Target, an importin N-terminal domain-containing protein from fabids: MAAEKLRDLSQPIDVALLDATVAAFYGTGSKEERTAADQILRDLQNNPDMWLQVMHILQNTKNLNTKFFALQVLERVIKYRWNALPME

Starting nanobody (residues numbered sequentially along each chain): EVQLVESGGGLVQPGGSLRLSCAASGFTFSFAVTAWFRQAPGKEREGVSGIISDLGLTYYADSVKGRFTISSDNAKNTVYLQMNSLRPEDTAVYYCARGRLEDFLRGRFLKSAYWGKGTLVTVSS

Co-folded model of the target and the binder:
């Protein structure tokens, strides 16, 4: 499955493929298709290295739902960094 | 050269309001983090509020949440801090700093940011 390649973070993420996966999650396809997309997106969010990809994603997507997904990945890291500023 | 200039400080009575401005010149980059810090005499510098306008994200210290509002006018390359319900403990020199989101995420913001020279806010009867 093409979307399975998103899980490999050793290279810059394929933003077009990510956009398609996000669209499938929000789309009107079968429950199986939406569930498969959801699982891939959750696996990405749970990967501890995913935040390294977020700037690349934000710079290369026009899809608002993809931007929202990338921001969800970032939010925990940004909050941590904000609270850690005095100790840098 | 990149410059940040704070303005809007002054003397105000408790309960009053001030609006600080941080105007940037000499550079633009996407996904900038702009943050206000303050330092009162004899105290450590502390973060007050931050904004990443390209992402629509804002942050506040607990001590100012609900009283201060950060905003930006990207056309003027300026970030504002609206300070309402001011208290004597808000008395400090306020500094703005601006850096790249990449540096912020890597824990390098304080070392890599551009800093203004500060504007004094005094809250006193």
């Amino acid at each position: 499955m093409a979307a399975e390649k998103l899980r490999d973070l050793s290279q810059p993420i394929d933003v077009a493929l990510l956009d398609a996966t996000v669209a499938a999650f929000y789309g009107t396809g079968s429950k199986e298709e939406r569930t498969a997309a959801d699982q891939i997106l959750r696996d990405l969010q749970n990967n501890p290295d995913m935040w390294l990809q977020v700037m690349h994603i934000l710079q290369n997507t026009k899809n608002l739902n993809t931007k929202f997904f990338a921001l969800q990945v970032l939010e925990r890291v940004i909050k941590y960094r904000w609270n850690a500023l005095p100790m840098e | 050269e990149v410059q940040l200039v704070e303005s809007g400080g002054g003397l105000v009575q408790p309960g009053g309001s001030l609006r600080l401005s941080c105007a940037a010149s000499g550079f633009t980059f996407s996904f900038a983090v702009t943050a206000w810090f303050r330092q009162a005499p004899g105290k450590e510098r502390e973060g007050v509020s931050g904004i990443i306008s390209d992402l629509g994200l804002t942050y506040y210290a607990d001590s100012v949440k609900g009283r201060f509002t950060i905003s930006s006018d990207n056309a003027k390359n300026t970030v504002y801090l609206q300070m309402n319900s001011l208290r004597p403990e808000d008395t400090a020199v306020y500094y703005c700093a601006r850096g790249r989101l990449e540096d912020f995420l890597r824990g390098r913001f304080l070392k890599s940011a551009y800093w203004g020279k500060g504007t004094l806010v005094t809250v006193s009867s």

All structures and binding effects described here are inferred by computation, not observed experimentally.

## Trial 1

With L55T/L105W/G107D, the modelled interface deteriorates, so the starting design remains the current lead. In CDR3, L105 touches target W51, L74 and V77 and hydrogen-bonds to target R81 through backbone. Tryptophan, perhaps too bulky, only rests against W51 and R81, while D107 just grazes target P86. In CDR2, the shorter T55 keeps target L71 but loses L58.

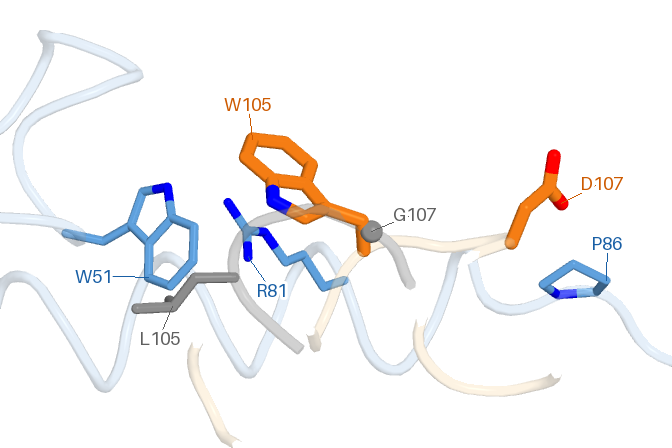
L105W and G107D near target W51, R81 and P86, with the old binder overlaid on the new pose (old side chains gray, new orange, target blue). Throughout, dashed lines are the polar contacts of just the one model drawn; the description keeps to bonds found in a majority of the models.

## Trial 2

F31L/L105E is expected to be a weaker binder and is set aside. In CDR1, L31 keeps target M55 but no longer reaches L58. E105 preserves the backbone hydrogen bond but loses target L74, and placing a charge among hydrophobic residues is plausibly costly.

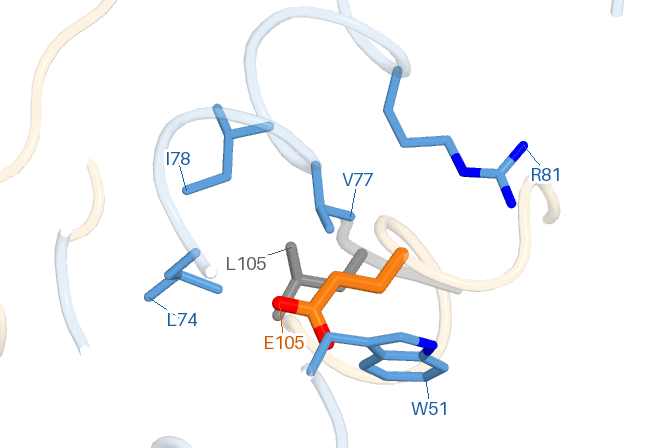
L105E with target W51, L74, V77, I78 and R81.

## Trial 3

G50N/R106M leaves the modelled interface essentially unchanged and is not kept. In CDR2, N50 firms up a faint contact with target W82, but binder F109 loses target L85. In CDR3, methionine lies against target W51 as arginine did, suggesting that this contact needs no positive charge.

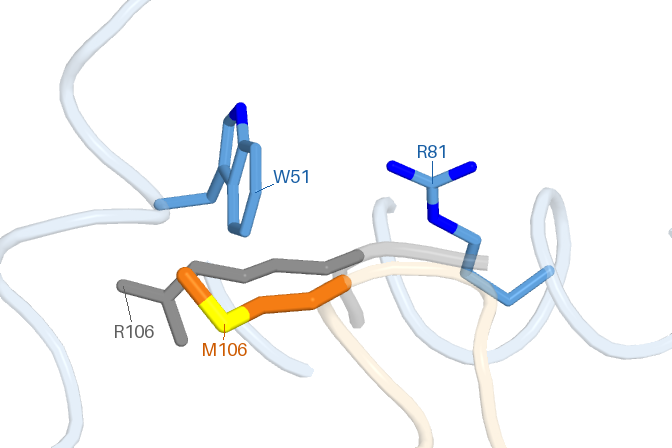
R106M beside target W51 and R81.

## Trial 4

With F31L/Y59I, the modelled interface improves, and this becomes the current lead. L31 again touches only target M55, and I59 in CDR2 meets target I78 and W82 just as tyrosine did, so the contacts do not explain the gain. Since F31L is tolerated here, L105E looks the likelier liability in trial 2.

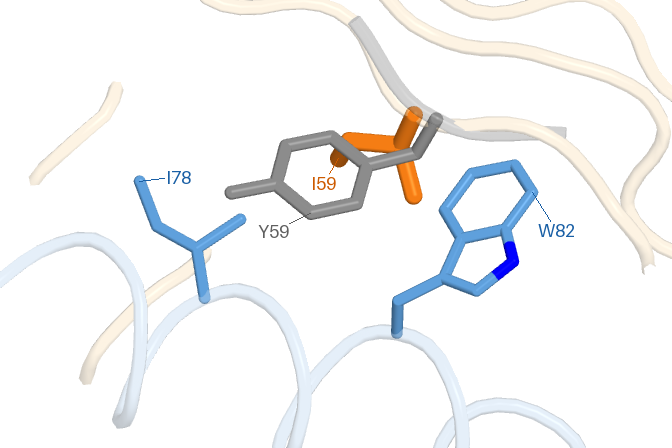
Y59I beside target I78 and W82.

## Trial 5

F104Y/F109A is expected to be a much weaker binder and is discarded. In the current lead, these CDR3 positions do different jobs: F104 nestles among target I78, R81, W82 and L85, while F109 makes a backbone hydrogen bond to target E88. The variant cannot be placed reliably on the target, so neither its contacts nor the mutation responsible can be identified.

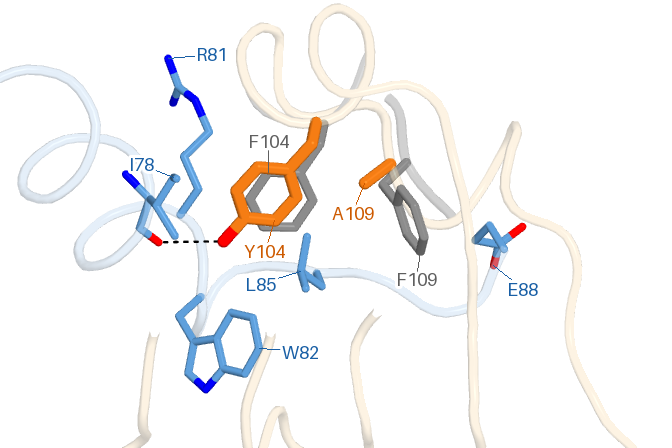
F104Y and F109A with target I78, R81, W82, L85 and E88.

## Trial 6

The mutations L57W/F109H make the modelled interface deteriorate and are dropped. In CDR2, L57 only brushes target I78, whereas tryptophan spreads across L71, L74, E75 and I78. However, H109 trades the hydrogen bond to target E88 for contact with W82, and binder F104 loses target R81. The added CDR2 contact apparently cannot offset a disturbed CDR3.

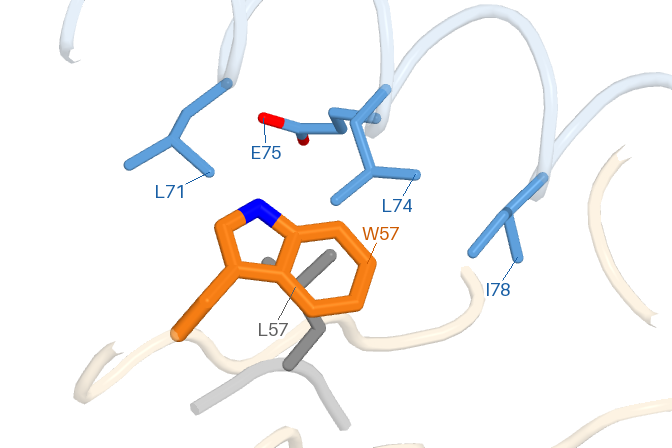
L57W with target L71, L74, E75 and I78.

## Trial 7

L31F/F104I is expected to bind more weakly, so the current lead stands. The restored F31 touches only target M55, as leucine did. I104 keeps target I78, R81 and W82 but loses L85, which suggests that an aromatic ring spans this site better than a short, branched side chain.

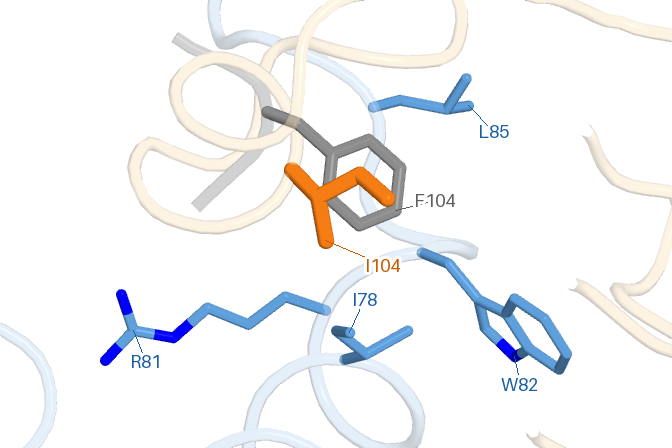
F104I among target I78, R81, W82 and L85.

## Trial 8

Under V33M/F109P/L110D, the modelled interface deteriorates sharply, and nothing is carried forward. M33 in CDR1 gains target I78 and W82, but CDR3 loses two backbone hydrogen bonds to target E88. P109 touches target L85 but, being proline, has no amide hydrogen to donate. D110 gives up leucine's packing against L85 and E88, and its charge may repel the glutamate.

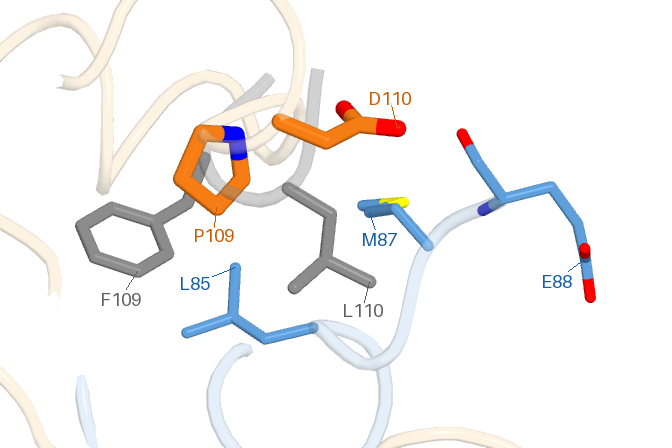
L110D and F109P near target L85, M87 and E88.

## Trial 9

F104I/R106S is expected to be a weaker binder and is not adopted. I104 again misses target L85, while the small S106 loses target W51 and only skims R81. The nanobody shifts on the target, and even a new salt bridge from binder D62 to target K79 does not compensate. Both mutations remove bulk, which may loosen CDR3's hold.

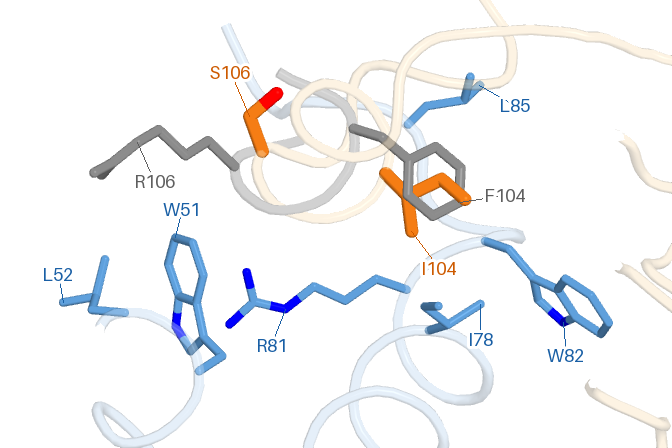
F104I and R106S with target W51, L52, I78, R81, W82 and L85.

## Trial 10

After L57G/F104Y, the modelled interface is about the same, and the current lead stays. Glycine removes a marginal contact with target I78. Y104 packs against target I78 and R81 and hydrogen-bonds to the backbone of I78 and W82, perhaps making up for lost packing with W82 and L85. Tyrosine is tolerated here, so trial 5 probably reflects F109A or the combination.

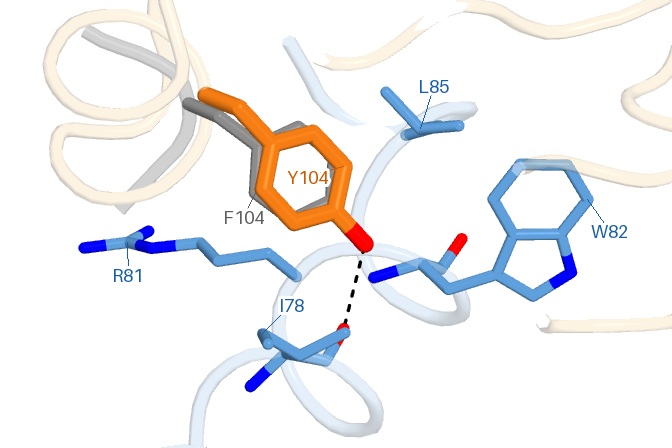
F104Y among target I78, R81, W82 and L85.

## Trial 11

L55M/F104Y is expected to bind about as well as the current lead, which is retained. The flexible M55 of the binder settles against target L74 and I78, where leucine made only glancing contacts, and Y104 repeats its hydrogen bonds. Neither the extra packing nor the polar bonds yield a net predicted gain.

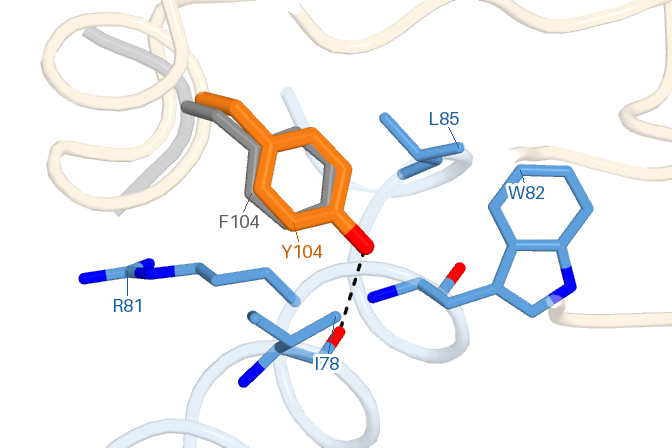
F104Y alongside target I78, R81, W82 and L85.

## Trial 12

With V33M/L105I/L110Y, the modelled interface improves, and all three mutations enter the current lead. Y110 keeps leucine's contacts with target L85 and E88, including the backbone hydrogen bond, and extends to P86. I105 loses target L74 but holds W51, V77 and the bond to R81, while binder L57 and L101 pick up L74. M33 only grazes target W82. The broad tyrosine ring is a plausible contributor, though no mutation is isolated.

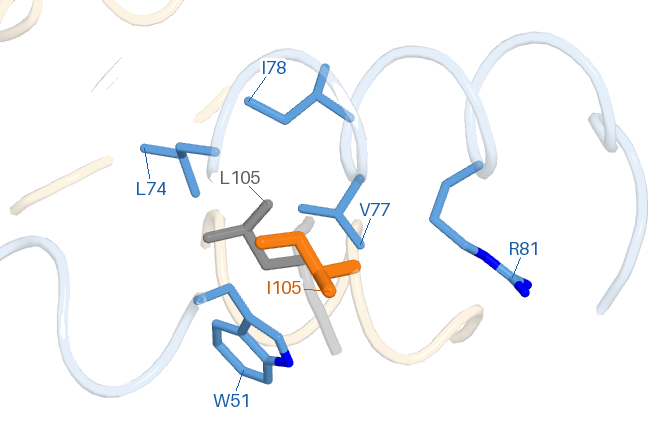
L105I with target W51, L74, V77, I78 and R81.

## Trial 13

G107M/F109W/K111A, all in CDR3, is expected to be a weaker binder and is left behind. M107 gains packing against target R81, and W109 keeps the backbone hydrogen bond to target E88, but A111 loses the one lysine made. Binder E102 also loses target W51. Replacing glycine may restrict the loop's shape, and removing lysine takes a positive charge away from the acidic E88.

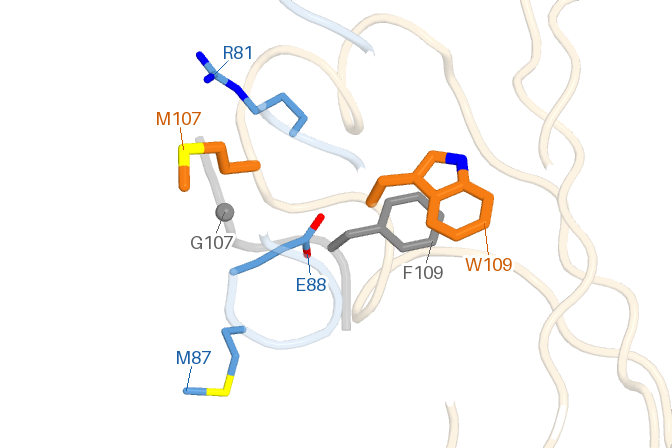
G107M and F109W near target R81, M87 and E88.

## Trial 14

With I105R/Y110N, the modelled interface deteriorates greatly, so the current lead is unchanged. R105 retains isoleucine's contacts but brings a charge to hydrophobic target W51 and V77, and neighbouring binder R106 loses W51. The clearer loss is at N110, which scarcely reaches target L85 and E88 and forfeits both P86 and the backbone hydrogen bond.

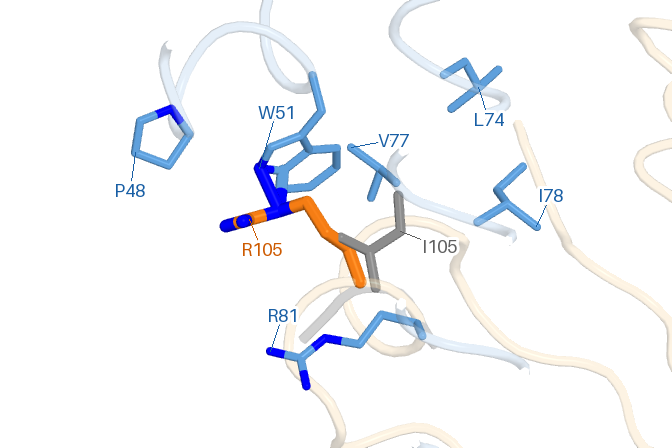
I105R with target P48, W51, L74, V77, I78 and R81.

## Trial 15

L31E/I52V is expected to be a stronger binder and becomes the current lead. E31 touches target M55 as leucine did, while the shorter V52 in CDR2 largely withdraws from target I78. These local changes do not explain the gain. Elsewhere, binder G107 adds a backbone hydrogen bond to target E88, F109 reaches target M87 and L57 reaches target E75, so the nanobody may be seated slightly better.

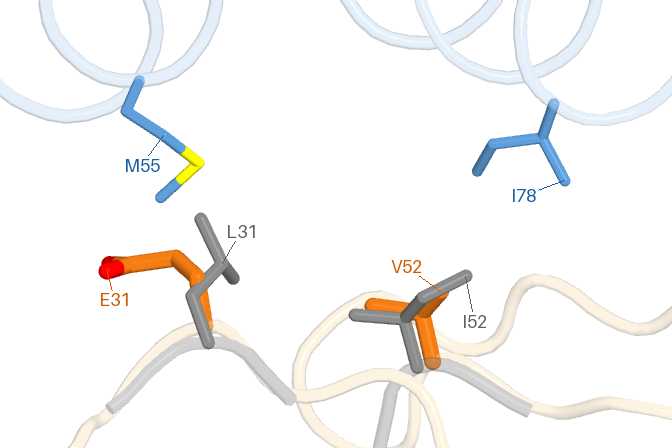
L31E and I52V beside target M55 and I78.

## Trial 16

I59Y/Y110D makes the modelled interface deteriorate and is not kept. Y59 adds target I78 to isoleucine's contacts with K79 and W82. D110, however, makes no stable contact, where tyrosine covered target L85 through E88, and binder G107 and F109 lose their hydrogen bonds to E88 too. As in trial 8, aspartate here seems to unsettle this whole stretch of CDR3.

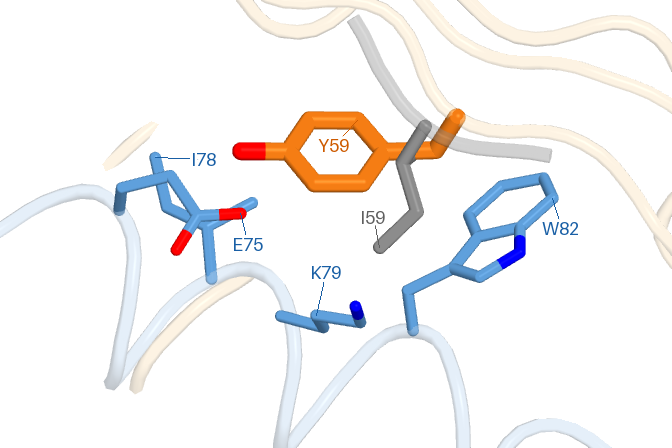
I59Y with target E75, I78, K79 and W82.

## What the predictions favor

The best design overall comes from trial 15 and carries F31E/V33M/I52V/Y59I/L105I/L110Y. It has a confidently modelled interface and is expected to be a much stronger binder than the starting nanobody.

Final sequence: EVQLVESGGGLVQPGGSLRLSCAASGFTFSEAMTAWFRQAPGKEREGVSGIVSDLGLTIYADSVKGRFTISSDNAKNTVYLQMNSLRPEDTAVYYCARGRLEDFIRGRFYKSAYWGKGTLVTVSS

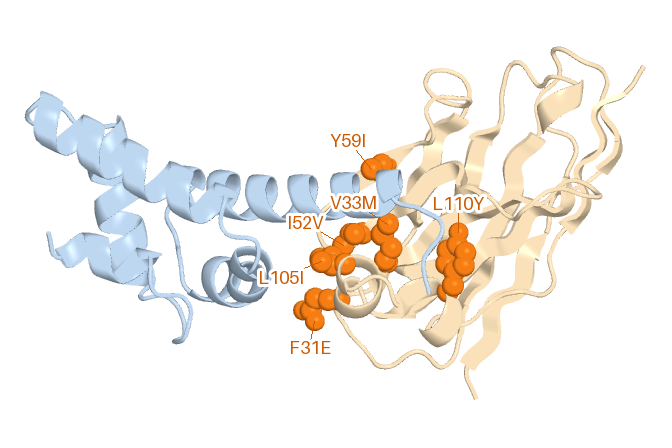
The final complex, with the target pale blue, the binder pale orange and side chains that differ from the start as orange spheres.

CDR3 carries most of the interface. Against the target's helices, the predictions favor an aromatic residue at binder position 104, either phenylalanine or tyrosine, beside target I78, R81 and W82. Position 105 suits isoleucine or leucine against target W51 and V77, with a backbone hydrogen bond to R81. Position 106 suits a long side chain, arginine or methionine, on W51.

Along the target loop from L85 to E88, they favor a large, mostly hydrophobic residue at binder position 110, with tyrosine in the best design. They also favor keeping G107, F109 and K111, whose backbones join that of Y110 in hydrogen-bonding to target E88. CDR1 and CDR2 seem more permissive: position 31 meets target M55 with varied side chains, while L55, L57 and I59 supply supporting contacts along the target from L71 to W82.

Although the mutations always came in combination, the predictions argue against isoleucine at 104, charge or tryptophan at 105, replacing F109, and small polar or acidic residues at 110. Extra contacts elsewhere did not make up for loosening CDR3's hold on the target loop.